Client: The target is a helix-turn-helix protein from Roseibium alexandrii: MASSPQHKRDADYTKRKRQEAGRYVRRLRIENDLTQVKLAEAVGIKYYTFITQIESGKGRVPPEGLRDWAIALKVDPVEFAWNMLSFYDPETYDVLKIDRLSKKERVNATGRKEE

The starting design is a 94-residue minibinder: PPPNLSPEEQYLLFDGAMRLALLEDDDSDEVEELEEAVLALYDAHDEATLRAYYRAFMADAGLAKVSQEDFDMMFDNWQDAIAKVRRRLARRRA

The predicted pose of the binder on its target:
Amino acid sequence: MASSPQHKRDADYTKRKRQEAGRYVRRLRIENDLTQVKLAEAVGIKYYTFITQIESGKGRVPPEGLRDWAIALKVDPVEFAWNMLSFYDPETYDVLKIDRLSKKERVNATGRKEE
Amino acid sequence: PPPNLSPEEQYLLFDGAMRLALLEDDDSDEVEELEEAVLALYDAHDEATLRAYYRAFMADAGLAKVSQEDFDMMFDNWQDAIAKVRRRLARRRA
């Protein structure tokens, strides 16, 4: 029996987001002239093949290590954390993103309304 | 029962399988011997034992605090690497 469109769409979306995360990390690594071995060393991971897995979307950046990864990849830790959230927990990201926009709109509406 | 894996055997089985799966177009006897060794270690243990060994290997490698979901995904990817190694070895012998 074919899976429901909702289940198939969710699985495809998750896979795509994990692949996007992998490409983002790989791009940053290459921009900083880091090998996978050097990145693994910088973030305290013993074997570079775990970096390979993360970059191919077959793993994820460990959440407890986000700051170390941001430092190694020379990205502002807050910016890096937002990107990681958008890839690995997009539902939470969407709620927080919308709340951020709503707060900006409320400030504008109470102080200077935008048209 | 087979003895527990040595650190060298864990390295070969878990990281070595990933490295072998990443290789392209390598027919050397050395690669074939490594493939055979990896598969012998894999085939000597049931999945529950392999999961326990892999979790310990990940913890030693700096990934001690992975969620169950992350662990399952990475374990499955490693099993895919084993399957790729097995298919490659079978093709060499065909």

How does it sit?

Consultant: All structures and binding changes here come from computation, with nothing measured. Binder helix 1 lies along target Y47, Y48, T49, T52 and Q53. Helix 3 and the following loop cover a hydrophobic patch around target Y47 and F50, while helix 4 reaches target R18, Q53 and K58 through R60. This design is our baseline until a candidate improves on it.

Client: Binder F57 rests against target Y47 and F50, and loop residue G62 grazes target G44. What do F57H and G62Q do?

Consultant: Predicted affinity falls sharply. H57 keeps both neighbors and Q62 hydrogen-bonds to the G44 backbone, but the salt bridge and backbone hydrogen bond to target K46 disappear. Those losses, or histidine's polarity, may be responsible.

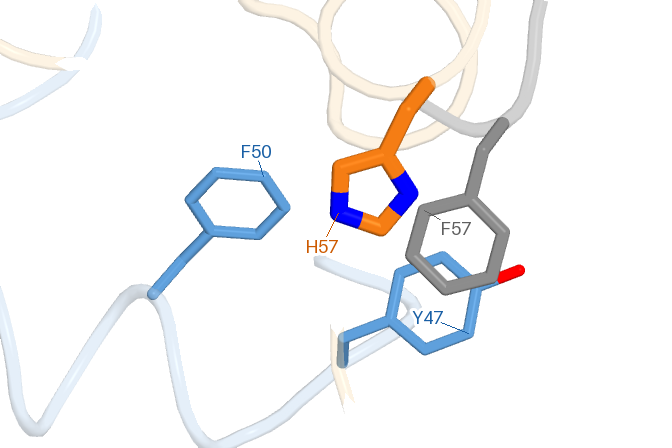
F57H beside target Y47 and F50, with the old side chain gray, the new one orange and target residues blue. Only one of the repeated predictions is pictured each time, with dashes for its possible hydrogen bonds; only those that persist from model to model count as bonds in the text.

Client: Binder D60 makes that salt bridge, while N77 hydrogen-bonds to target Q53 and touches K58. What about D60Y with N77E?

Consultant: Computed binding goes down. Y60 only leans on K46, and E77 trades the hydrogen bond for a salt bridge to K58, apparently too little compensation.

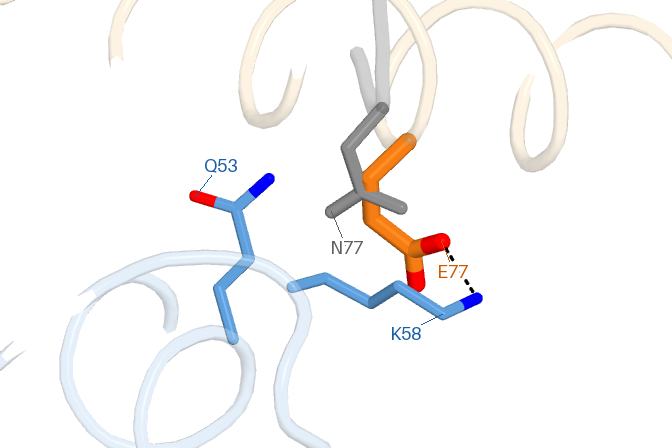
N77E with target Q53 and K58.

Client: And L22A with Y54F? Binder L22 meets target T52, while Y54, in helix 3, skims target F50 and Q53.

Consultant: The predicted effect is negative. Neither replacement holds a steady target contact. Lost leucine packing or the missing tyrosine hydroxyl could explain it.

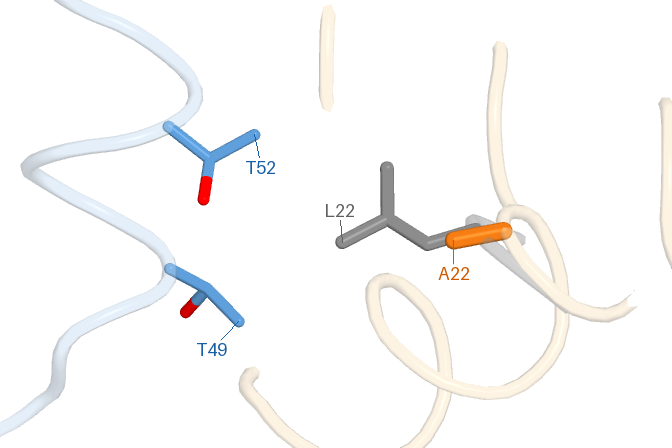
L22A with target T49 and T52.

Client: Suppose D60Y, at the bridge to target K46, comes with K65E, where the binder's loop touches target E64?

Consultant: Predicted affinity is essentially unchanged. Y60 lies against target K46 and Y47, and E65 stays beside E64. The bridge seems replaceable, which casts suspicion on N77E in the earlier pairing.

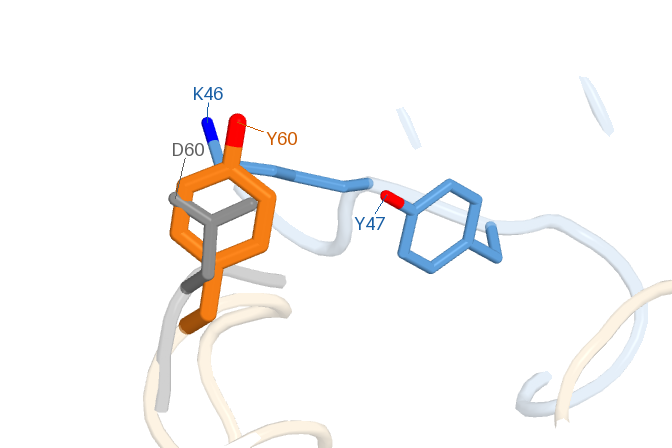
D60Y with target K46 and Y47.

Client: In binder helix 4, E69 brushes target R18, and M73 contacts target R18, K58 and G59. How do E69N and M73R fare?

Consultant: Computed binding goes down steeply. The binder cannot be placed reliably, so contacts offer no explanation. Extra positive charge near those basic target residues may cause repulsion.

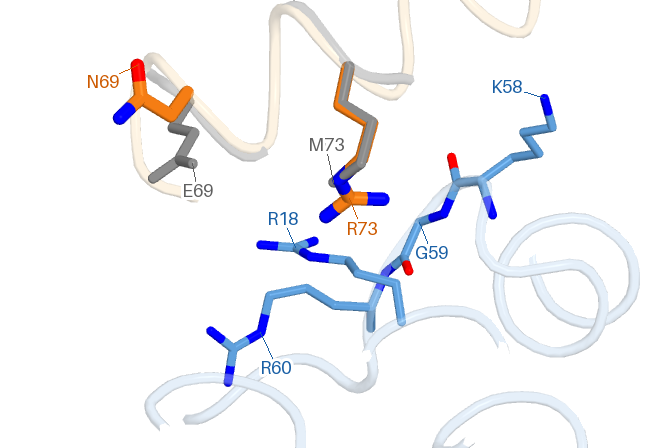
M73R and E69N, overlaid on the baseline pose, with target R18, K58, G59 and R60.

Client: What about M18T with D60E? Binder M18 lies across target T49 and Q53, and D60 pairs with target K46.

Consultant: Predicted affinity falls. Both replacements keep those partners, but binder N77 switches its hydrogen bond from Q53 to the backbone of target K58. The shorter threonine may fill the space less well.

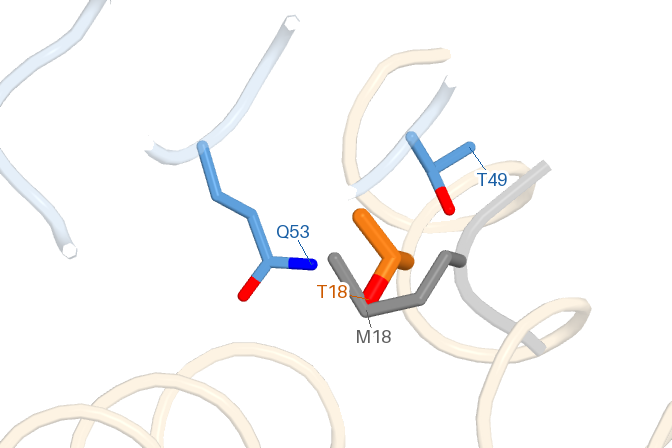
M18T with target T49 and Q53.

Client: Binder R19 leans on target Y48, and N77 bonds to target Q53. What happens with R19M and N77G?

Consultant: The predicted effect is strongly negative. M19 only grazes target Y48 and T49, and G77 hardly reaches Q53 or K58. Thinning two contact areas together probably costs more than a new backbone hydrogen bond from binder M74 to Q53 returns.

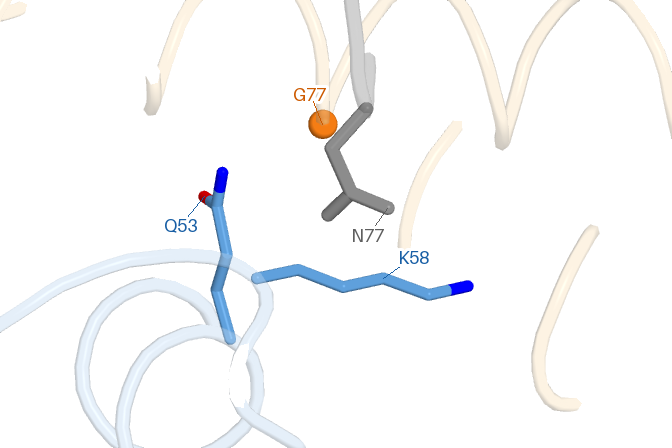
N77G with target Q53 and K58.

Client: Binder A61 shares a backbone hydrogen bond with target K46 and nestles against Y47 and F50. How about A61M, plus K65R beside target E64?

Consultant: Computed binding goes down. R65 forms a salt bridge with E64 and M61 reaches target I45, but both polar links to K46 vanish. Methionine may be too bulky for the close approach alanine allows.

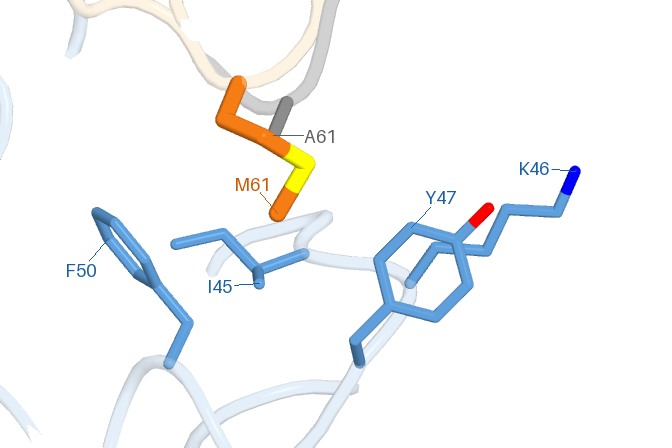
A61M with target I45, K46, Y47 and F50, the old binder overlaid on the new pose.

Client: And M18F with F57L, changing the methionine over target T49 and Q53 and the ring against target Y47 and F50?

Consultant: Predicted affinity falls a long way, and no dependable arrangement emerges to show why. Crowding at binder position 18 and lost aromatic packing at 57 are both possible.

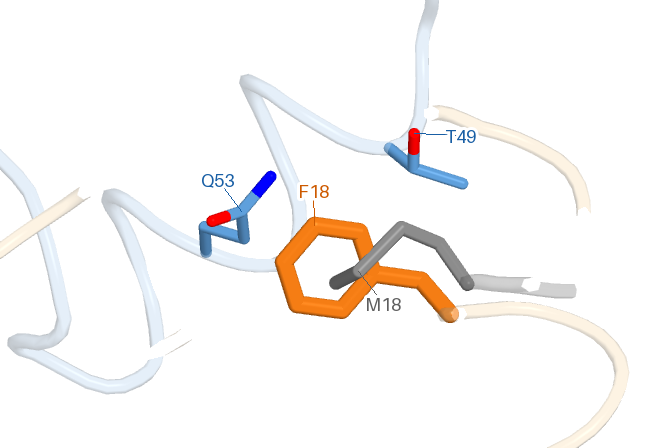
M18F with target T49 and Q53.

Client: What if L22F enlarges the side chain on target T52, while F57Y adds a hydroxyl by target Y47 and F50?

Consultant: There is a large fall in predicted affinity. Both residues keep their partners, so the contacts leave this unexplained. Burying a hydroxyl could be costly, as could the added bulk.

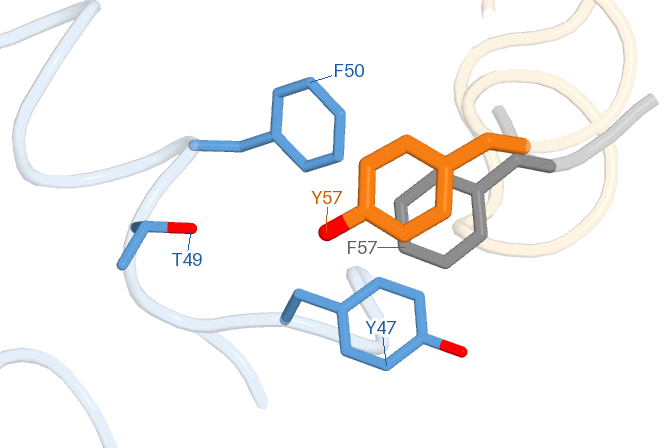
F57Y with target Y47, T49 and F50.

Client: Does F57Y behave differently with Y54S, replacing the tyrosine that skims target F50 and Q53?

Consultant: The predicted effect is negative, though less so. Y57 still meets target Y47 and F50, while S54 has no lasting contact. F57Y is the common suspect, but neither candidate isolates it.

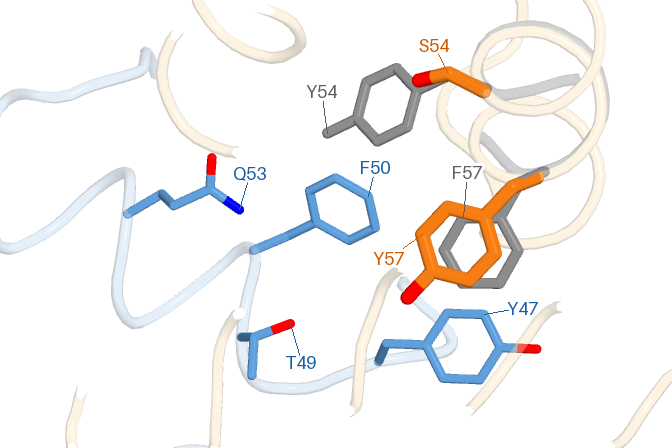
F57Y and Y54S with target Y47, T49, F50 and Q53.

Client: In helix 4, binder M74 touches only target F50. What about M74W with N77G, which removes the side chain bonded to target Q53?

Consultant: Predicted affinity rises, and both mutations enter the baseline. W74 spreads across target F50, Q53, I54, G59 and R60, and binder D80 gains a salt bridge to target K58. The broad indole plausibly fills underused space. G77 makes little contact but might leave it room, though their contributions cannot be separated.

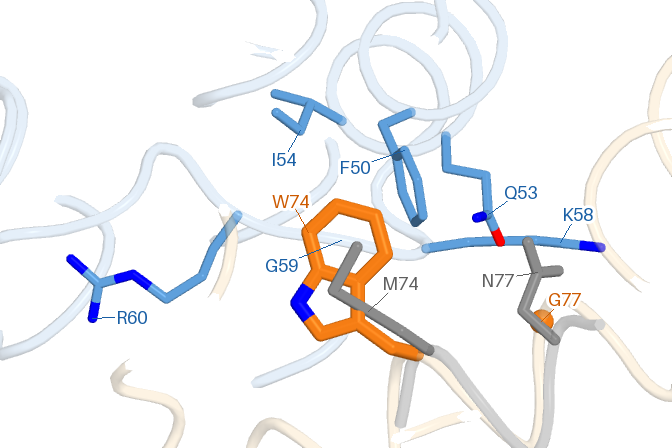
M74W and N77G with target F50, Q53, I54, K58, G59 and R60.

Client: From there, what do L63F and W78F do? Binder loop residue L63 sits among target I45, F50 and P62, and W78 in helix 4 brushes target Q53.

Consultant: Computed binding goes up, so both are carried forward. F63 keeps the same partners and may fill their hydrophobic hollow more fully. F78 has no stable target contact, but could help indirectly.

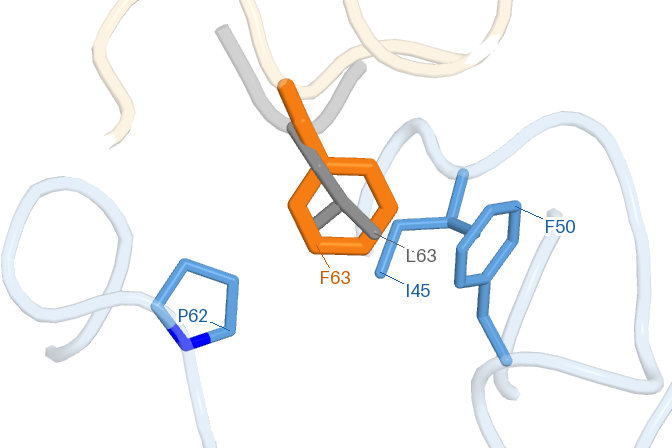
L63F with target I45, F50 and P62.

Client: How about L22N and D27N? Binder L22 rests on target T52, while loop residue D27 has no regular partner.

Consultant: The predicted effect is about neutral, and the baseline stays. N22 scarcely reaches T52 and N27 remains unengaged, suggesting that this leucine's packing is dispensable here.

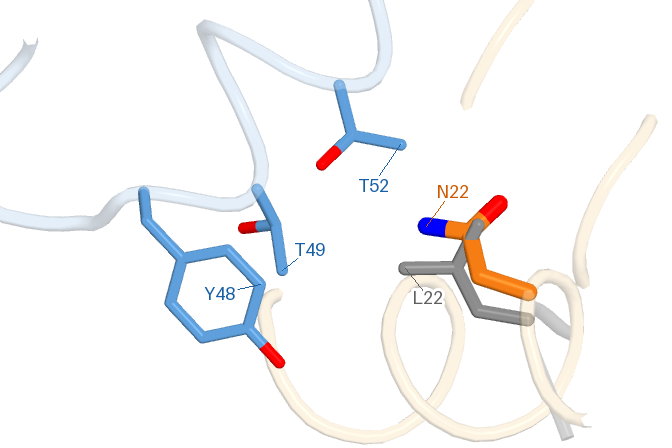
L22N with target Y48, T49 and T52.

Client: And Y54M with F57H? Binder Y54 still skims target F50 and Q53, and F57 lies against target Y47 and F50.

Consultant: Predicted affinity falls. Neither new residue holds onto the target, and the bridge to target K46 is lost. Binder F14 now meets Y47 and F50, but seemingly cannot make up the difference.

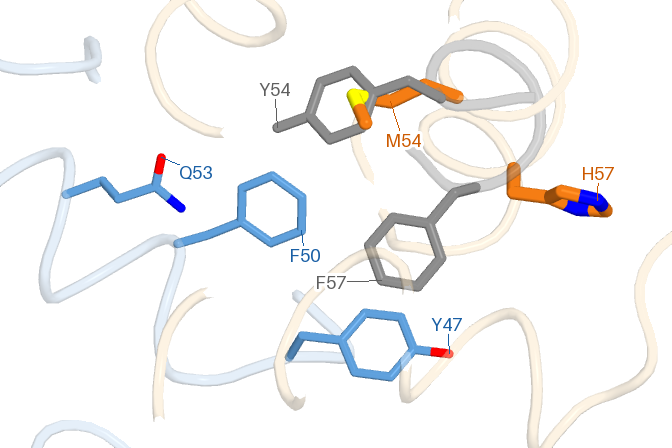
F57H and Y54M with target Y47, F50 and Q53.

Client: What of F63Y, amid target I45, F50 and P62, with K65E, where the lysine now just grazes target E64?

Consultant: Computed binding goes down sharply, although both residues keep their neighbors. K65E appeared tolerated alongside D60Y, so the likelier cause is a hydroxyl forced into hydrophobic surroundings.

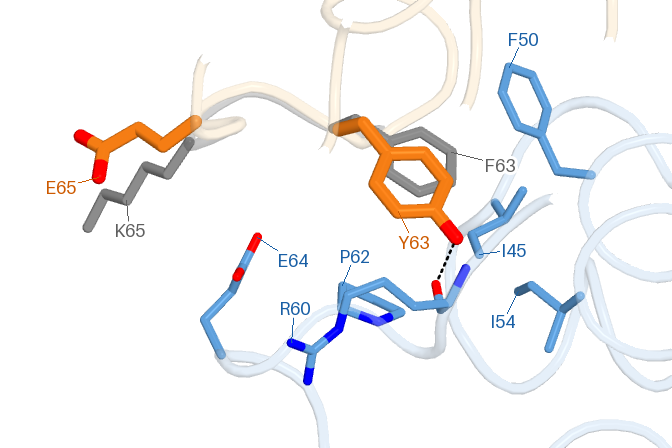
F63Y and K65E with target I45, F50, I54, R60, P62 and E64.

Client: Which design comes out best overall?

Consultant: The one carrying L63F, M74W, N77G and W78F, with a confidently modelled interface and predicted binding far above the start: PPPNLSPEEQYLLFDGAMRLALLEDDDSDEVEELEEAVLALYDAHDEATLRAYYRAFMADAGFAKVSQEDFDMWFDGFQDAIAKVRRRLARRRA

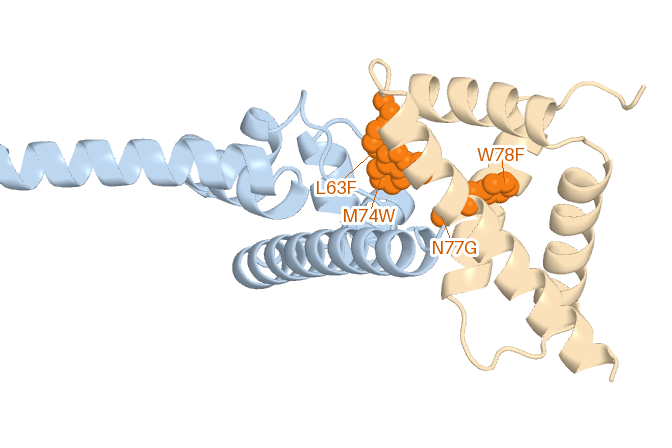
The final complex, with the target pale blue, the binder pale orange and side chains that differ from the start as orange spheres.

Client: So what does this target want from a binder?

Consultant: The predictions favor hydrophobic packing around target F50: phenylalanine at binder positions 57 and 63, and tryptophan at 74 paired with glycine at 77. Binder M58 adds to that cluster, as does a small A61 whose backbone bonds to target K46. Around it, the best design keeps binder Y11 on target Y47, D15 hydrogen-bonded to target T49, M18 over target T49 and Q53, and an uncharged M73 beside target R18 and R60.

Binder positions 22, 60 and 65 appear to tolerate some substitutions, and new salt bridges do not guarantee a predicted gain. Because mutations come in pairs, individual preferences are inferences, but the predictions argue against polar rings at 57 or 63, extra bulk at 61, replacing the methionine at 18, and positive charge at 73.